# Mutating a nanobody against TusB

A protein surface that mixes exposed hydrophobic side chains with charged ones poses a chemical problem: a binder has to cover the greasy parts without stranding polar groups away from water. This site on TusB, the tRNA 5-methylaminomethyl-2-thiouridine synthase subunit from Desulfovibrio, was such a surface. The structures and outcomes here were computed rather than measured, so every effect on binding is a prediction.

Target sequence: MLFLLHTSRTEGLEELRILGGDEDKAVLLVGDAVYLGLPGQVDVFETLGVDAVFAARDAVSVRGVVPAEAVAVLGYDGMAKLILDDHDQVISL

Starting nanobody: QVQLQESGGGLVQAGGSLRLSCAASGSVSDYDVRGWYRQAPGKQREFVAISHLSYTRYAGSVKGRFTISRDNAKNTVYLQMNSLEPEDTAVYYCNVETRSADYWGQGTQVTVSA

Predicted structure:
Amino acid sequence: MLFLLHTSRTEGLEELRILGGDEDKAVLLVGDAVYLGLPGQVDVFETLGVDAVFAARDAVSVRGVVPAEAVAVLGYDGMAKLILDDHDQVISL
Amino acid sequence: QVQLQESGGGLVQAGGSLRLSCAASGSVSDYDVRGWYRQAPGKQREFVAISHLSYTRYAGSVKGRFTISRDNAKNTVYLQMNSLEPEDTAVYYCNVETRSADYWGQGTQVTVSA
């Protein structure tokens, strides 16, 4: 299950746990959400049972964000594969 | 720069197994995303498997039959393909997504005969 996050707001992130249940979860951070990938912020996803965190390369570059080392940074083609090919369910929050 | 070299393709009968390898050279991190894709003649390239750290995902058509794994010491990713079917016939490409760019191998042919 893939969750698309568009903002840096942490309100409502508990819905990841509810919607994802016991399934493996991944997050793709786009736009302002890439700030949640920073070392001090990214730990919230582990507590929500998220198995992988991805971030949009363009969004990271434009904002000057250096995400935590474990956050995978993807170009446009890599994001397209996650959204269209890599997951059966995509949920935007 | 990253260079990718696939190997292990070939001809196999239906029900057989193959193991593909993709050796990476250059600046590759354990945190870079590894993937396998395939393209059959006259079709679009399709996703097969992805690996990021301990996170793995498979296309529905290969789930339970194919396994992605990796040896970080050798900068090599593998695709173990079991219970092969004629529909698995394709050129298989490995892919690495780094922080700066995406890299693709030249592909290895897998042919599954009935």
């Amino acid at each position: 299950m893939l969750f698309l996050l568009h903002t840096s707001r942490t309100e409502g992130l508990e819905e990841l746990r509810i919607l994802g249940g016991d399934e493996d979860k991944a997050v793709l951070l786009v736009g302002d959400a890439v700030y949640l990938g920073l070392p001090g912020q990214v730990d919230v996803f582990e507590t929500l049972g998220v198995d992988a965190v991805f971030a949009a390369r363009d969004a990271v570059s434009v904002r000057g964000v250096v995400p935590a080392e474990a956050v995978a940074v993807l170009g446009y083609d890599g994001m397209a594969k996650l959204i269209l090919d890599d997951h059966d369910q995509v949920i935007s929050l | 720069q990253v260079q990718l070299q696939e190997s292990g393709g070939g001809l196999v009968q239906a029900g057989g197994s193959l193991r593909l390898s993709c050796a990476a050279s250059g600046s590759v991190s354990d945190y870079d995303v590894r993937g396998w894709y395939r393209q059959a003649p006259g079709k679009q390239r399709e996703f097969v498997a992805i690996s990021h750290l301990s996170y793995t995902r498979y296309a529905g058509s290969v789930k339970g039959r194919f396994t992605i794994s990796r040896d970080n010491a050798k900068n090599t990713v593998y695709l173990q393909m079991n219970s092969l079917e004629p529909e698995d016939t394709a050129v298989y490409y490995c892919n690495v997504e780094t922080r700066s760019a995406d890299y693709w191998g030249q592909g290895t042919q897998v042919t599954v005969s009935a």

Numbering runs sequentially along each chain and follows no antibody scheme. At the start, the binder's CDR1 and CDR2 met the target's strands and loops, framework aromatics lay against the helix bearing target Lys81 and Asp86, and CDR3 engaged target Arg57. A script chose the mutations, and each candidate was built on and compared with the current lead, initially the starting nanobody.

## 1. Y31I+R57S

This pair was inferior to the starting design by the score. In CDR1, Tyr31 had rested on target Glu69 and Ala70, whereas isoleucine reached only Glu69. In CDR2, the binder's Arg57 had leaned on target His87, and serine found no lasting partner. New packing by binder Val33 and Phe47 apparently did not compensate, though either mutation could have caused the decline.

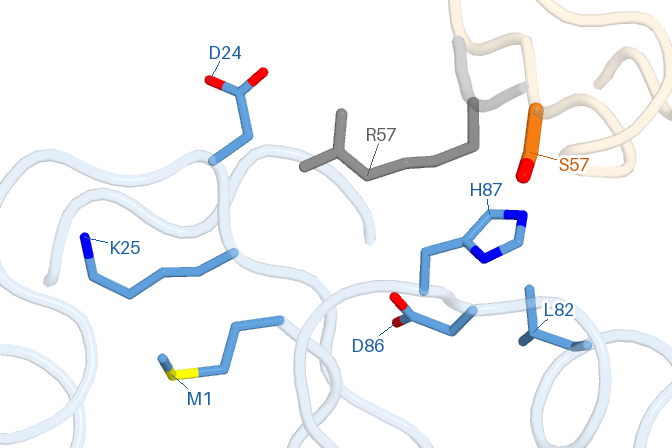
R57S near target Asp86 and His87, with the old side chain gray, the new one orange and target residues blue. Dashes in these pictures mark polar contacts in a single prediction; the text goes by what most predictions agree on, which may be fewer bonds.

## 2. Y55I+N95L

By the score, this candidate was far inferior, and it could not be placed reliably on the target. CDR2 Tyr55 had nestled among target Ala26, Asp51, Ala52, Phe54 and His87, hydrogen-bonding to the histidine. Isoleucine offers neither a ring nor a hydroxyl. Asn95 in CDR3 had no stable contact, which made the tyrosine the likelier loss, but the mutations were not separated.

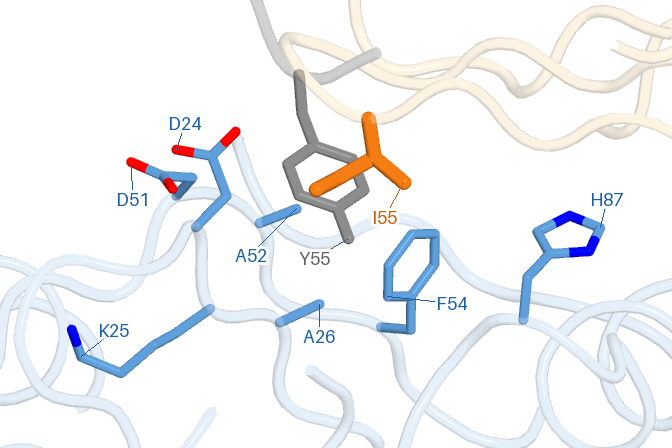
Y55I with target Ala26, Asp51, Ala52, Phe54 and His87.

## 3. I50T

The score was essentially unchanged, and the current lead stayed. CDR2 Ile50 had only grazed target Leu82 and Asp86, and threonine grazed just Asp86. A smaller, more polar branched residue seemed tolerable at so light a contact.

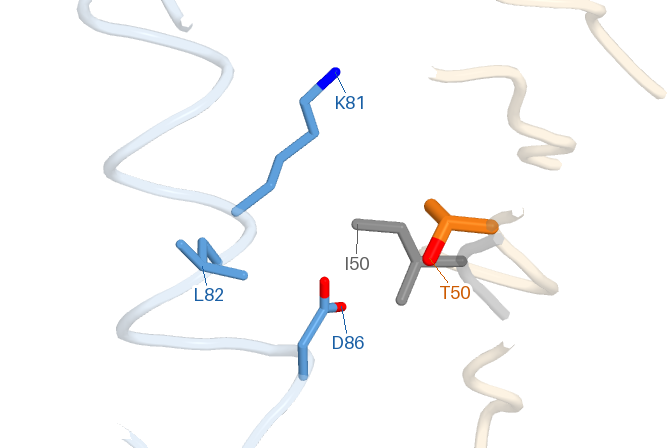
I50T beside target Lys81, Leu82 and Asp86.

## 4. V33L+R57N

These mutations proved superior by the score, and both passed into the current lead. CDR1 Val33 had merely brushed target Phe54, Ala72 and Leu74, while the longer leucine settled against Phe54 and Leu74, plausibly covering that hydrophobic strand surface better. Binder Asn57 exchanged the arginine's packing on target His87 for a hydrogen bond to the backbone of Asp86. Binder Glu97 also gained a salt bridge with target Lys81. Both new residues looked chemically apt, but neither could be credited alone.

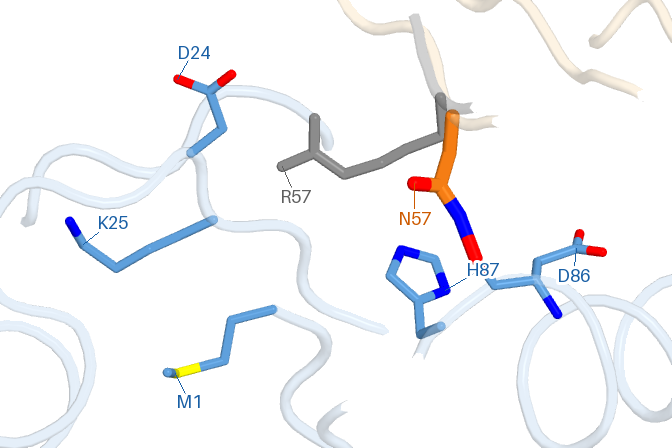
R57N near target Asp86 and His87.

## 5. Y55H

Histidine at this CDR2 position was far inferior by the score. It still hydrogen-bonded to target His87, but packed only on Asp51 and Ala52, giving up the tyrosine's packing on Ala26, Phe54 and His87. The salt bridge from binder Glu97 to target Lys81 also vanished. Keeping the hydrogen bond was not enough, probably because the smaller ring covered less surface.

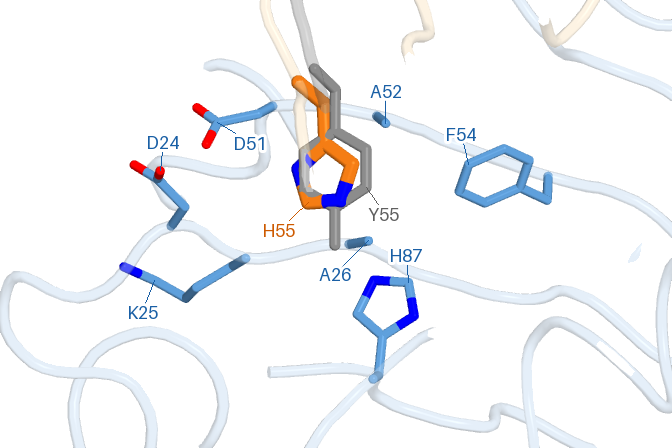
Y55H among target Ala26, Asp51, Ala52, Phe54 and His87.

## 6. A101D

The score put this CDR3 variant in an inferior position to the current lead. Alanine and aspartate alike made only glancing contact with target Arg57, and no salt bridge formed. The contacts did not explain the decline, though an unpaired charge next to the binder's own Asp102 may have been costly.

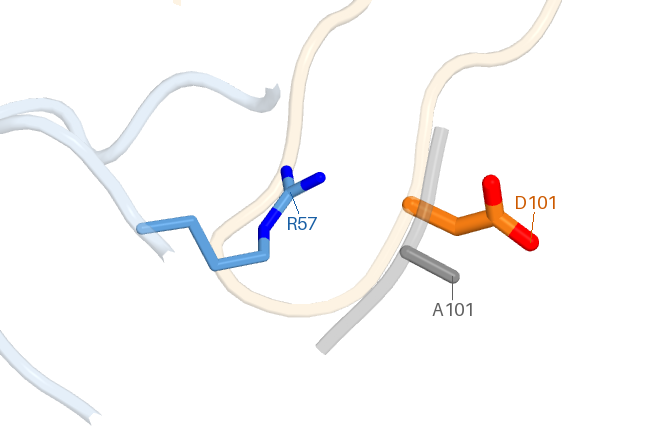
A101D near target Arg57.

## 7. Y55K+N57Q

This double CDR2 mutant came out far inferior by the score, with no dependable bound arrangement. Lysine replaced the ring that had lain on target Ala26, Ala52, Phe54 and His87 with a flexible, charged chain. Glutamine lengthened the side chain that had bonded to the backbone of target Asp86. Either change might have unsettled the loop.

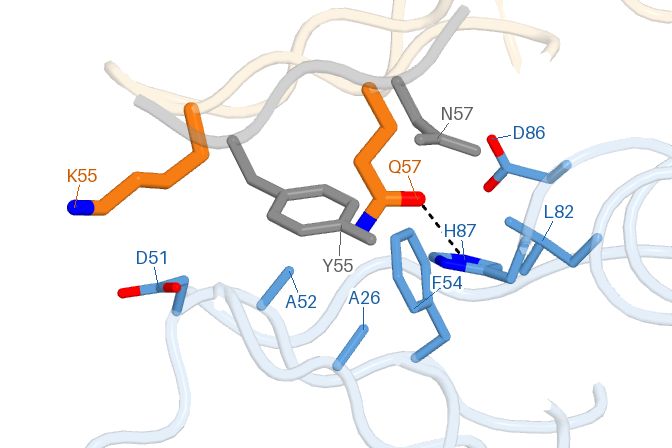
Y55K+N57Q with target Ala26, Phe54, Asp86 and His87.

## 8. L53V+D102N

The candidate was superior by the score and became the current lead. CDR2 Leu53 had by then only skimmed target Ala70, and CDR3 Asp102 had formed a salt bridge with target Arg57. Neither replacement kept a persistent contact. Framework Tyr37 gained a hydrogen bond to target Lys81, while binder Glu97 lost its salt bridge to that lysine and binder Arg99 lost its packing on target Pro67. These shifts did not clearly explain the gain, but the Asp102 ion pair was evidently dispensable.

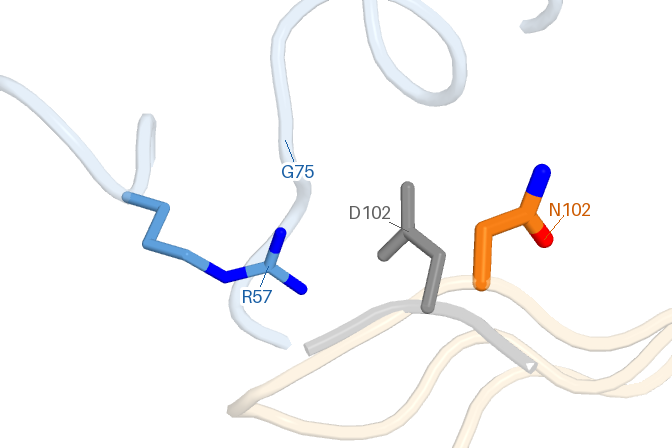
D102N near target Arg57 and Gly75.

## 9. Y55F

Phenylalanine was far inferior by the score and left the binding mode uncertain. In the current lead, CDR2 Tyr55 lay against target Asp24, Ala26, Asp51 and Ala52 and hydrogen-bonded to His87. Only the hydroxyl had been removed, suggesting that this partly polar niche needed a hydrogen-bonding tip as well as a ring.

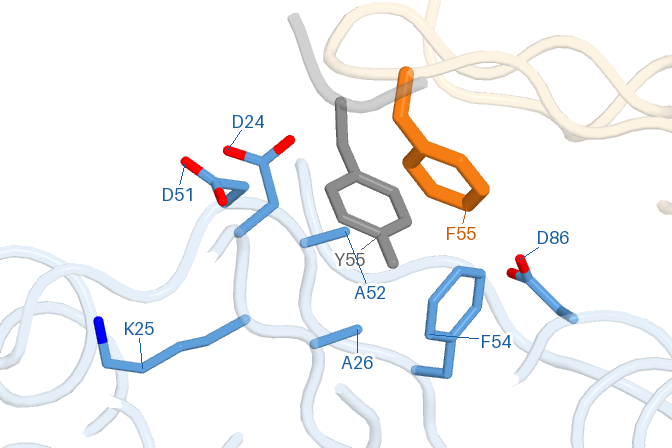
Y55F among target Asp24, Ala26, Asp51 and Ala52.

## 10. Y55I+A101N

A far inferior score followed these mutations, and no trustworthy complex emerged. Isoleucine again removed the CDR2 ring and its bond to target His87, while asparagine replaced a CDR3 alanine at the fringe of target Arg57. The other results at position 55 pointed to the missing tyrosine, leaving the asparagine's own effect unknown.

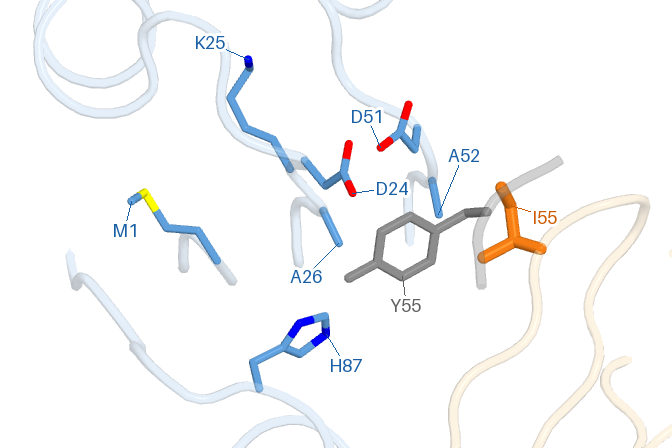
Y55I with target Asp24, Ala26, Asp51, Ala52 and His87.

## 11. I50V+S54G

Together, these small CDR2 changes were far inferior by the score. Ile50 had come to pack on target Asp86, which valine hardly reached. Glycine, like serine before it, just brushed target Asp51. Binder Tyr37 lost its hydrogen bond to target Asp86, and Tyr55 shifted from target Asp24 and Asp51 toward Phe54, although binder Asn57 gained packing on Asp86. Because threonine had been tolerated at position 50 in an earlier lead, glycine loosening the loop was a plausible but untested explanation.

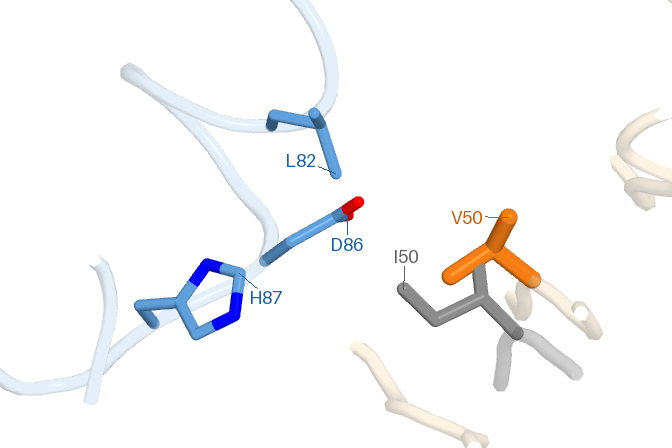
I50V beside target Leu82, Asp86 and His87.

## 12. Y55S+A101L

By the score this pair was far inferior, and its placement on the target was unresolved. Serine kept a hydroxyl in CDR2, but was presumably too short to span the tyrosine's space between target Ala52 and His87. Any effect of leucine in CDR3, where alanine had grazed target Arg57, could not be separated from that loss.

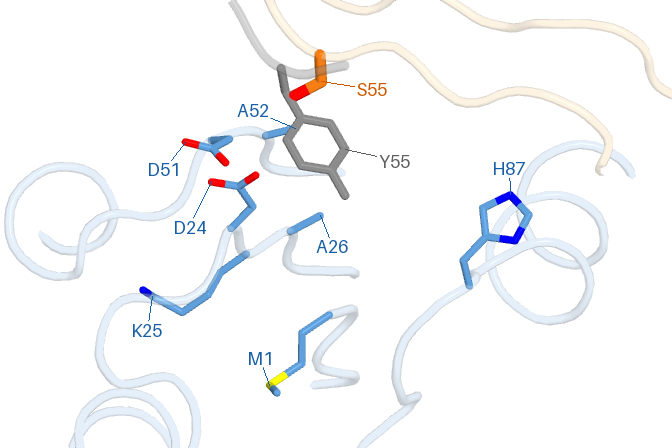
Y55S with target Ala26, Asp51, Ala52 and His87.

## 13. Y31H+N95S

The score rated this candidate inferior. In CDR1, histidine preserved the tyrosine's packing on target Glu69 and Ala70. In CDR3, Asn95 had acquired a hydrogen bond to target Lys81, which the shorter serine did not make. That was the visible loss, although a cost from the smaller CDR1 ring could not be excluded.

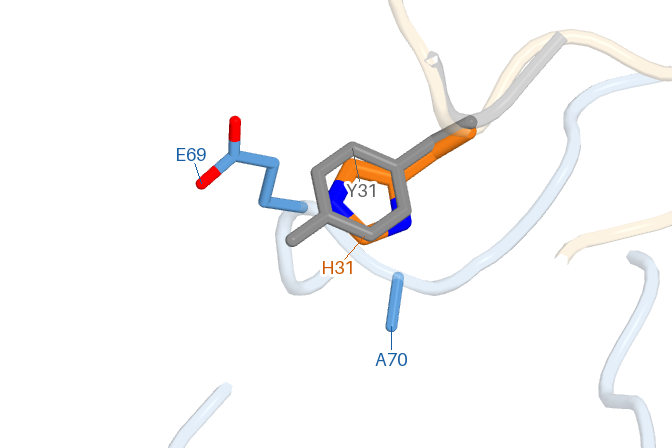
Y31H against target Glu69 and Ala70.

## 14. L33I+I50H

The current lead stayed, as this pair was far inferior by the score. CDR1 Ile33 kept target Phe54 but traded Leu74 for Ala72. CDR2 His50 packed on target Asp86 and added a hydrogen bond to it. Meanwhile, binder Glu97 lost its bonds to target Arg57 and the Gly75 backbone, and the binder's Thr98 backbone let go of target Arg57. Altered branching or the histidine's bulk may have shifted the interface enough to outweigh the new bond.

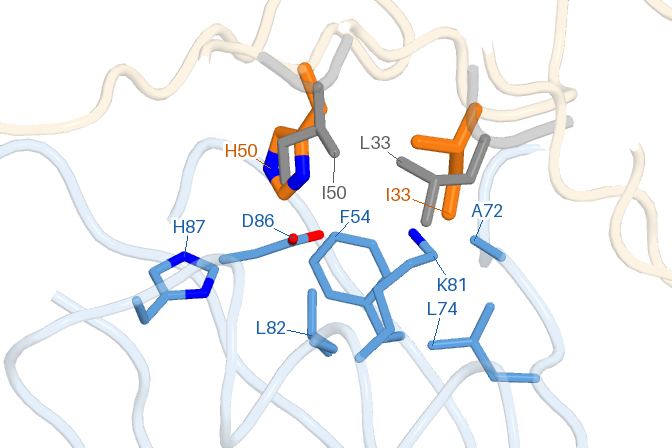
L33I+I50H with target Phe54, Ala72, Leu74 and Asp86.

## 15. Y55D

Aspartate was far inferior by the score and gave no credible docked structure. It removed the CDR2 ring that had reached target His87 and introduced a negative charge where tyrosine had packed on target Asp24 and Asp51. Repulsion may have compounded the loss of shape.

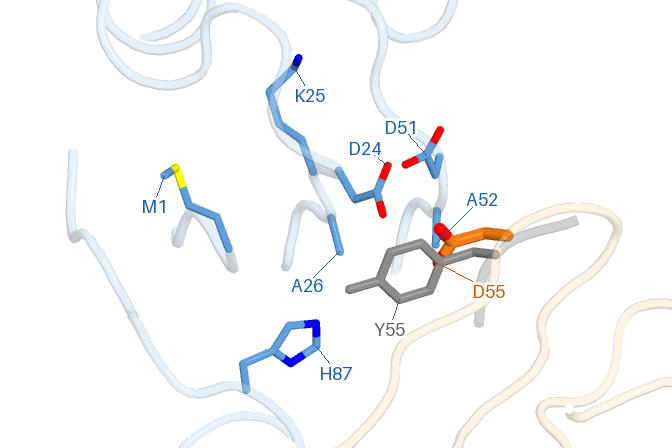
Y55D near target Asp24, Asp51 and His87.

## 16. A101I

This CDR3 mutation was far superior by the score and was kept. Alanine had grazed target Arg57, yet isoleucine made no lasting target contact. Elsewhere, binder Tyr55 gained packing on target Lys25 and His87, and binder Ser100 settled against target Arg57. Binder Asn95 lost its bond to target Lys81, and binder Glu97 and Thr98 lost theirs to target Arg57. The benefit therefore appeared indirect, perhaps from a branched hydrophobic residue reshaping CDR3.

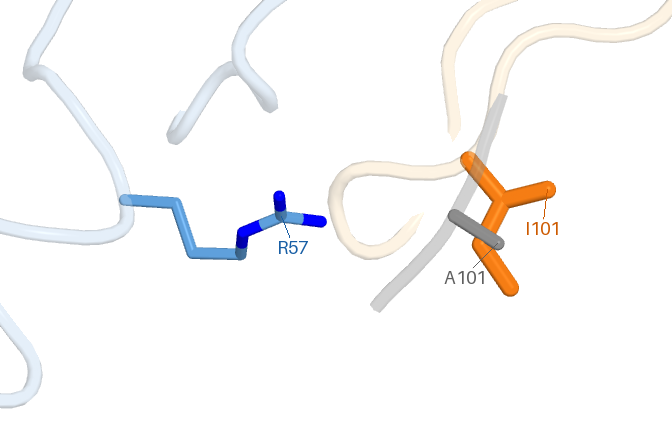
A101I near target Arg57.

## The resulting design

Candidate 16 was the best overall, carrying V33L+L53V+R57N+A101I+D102N. It was far superior to the start by the score, with a confidently predicted interface.

Final nanobody: QVQLQESGGGLVQAGGSLRLSCAASGSVSDYDLRGWYRQAPGKQREFVAISHVSYTNYAGSVKGRFTISRDNAKNTVYLQMNSLEPEDTAVYYCNVETRSINYWGQGTQVTVSA

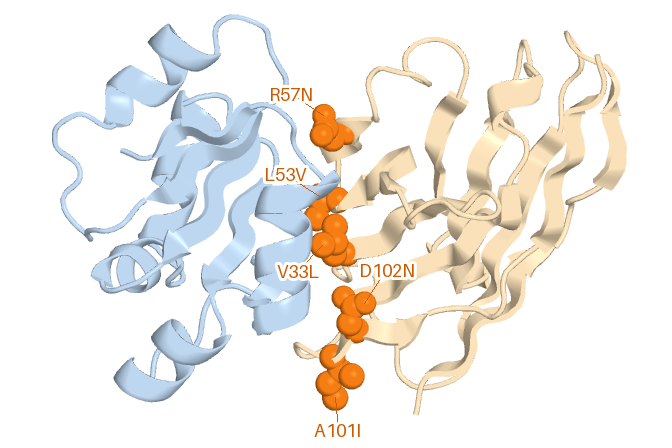
The final complex, with the target pale blue, the binder pale orange and side chains that differ from the start as orange spheres.

## What the predictions favor at this site

The clearest preference was for tyrosine at binder position 55, its ring lying among target Asp24, Lys25, Ala26, Asp51 and Ala52 and its hydroxyl bonding to His87. Every candidate that replaced it fell sharply, even with phenylalanine or histidine alone.

The predictions also favored binder Leu33 over target Phe54 and Leu74, and the compact amide of binder Asn57 at the Asp86 backbone, though these were supported only as a pair. Binder Tyr31 covered target Glu69 and Ala70, and both candidates that changed it declined, each with a second mutation. Binder Ile50 lay on target Asp86, where threonine had been neutral. Binder His52 on the target's strands and framework Tyr37, Phe47 and Trp104 along its helix completed much of the modeled interface, but were never varied.

In CDR3, binder Glu97 and Ser100 bonded to the backbones of target Gly75 and Val73, and the predictions preferred isoleucine at 101 to alanine, with aspartate disfavored. Salt bridges to target Arg57 and Lys81 were lost in candidates that improved. The predictions thus argued against pursuing charge pairs for their own sake, and against changes that disturb the seating of Tyr55 or the neighboring CDR2 residues.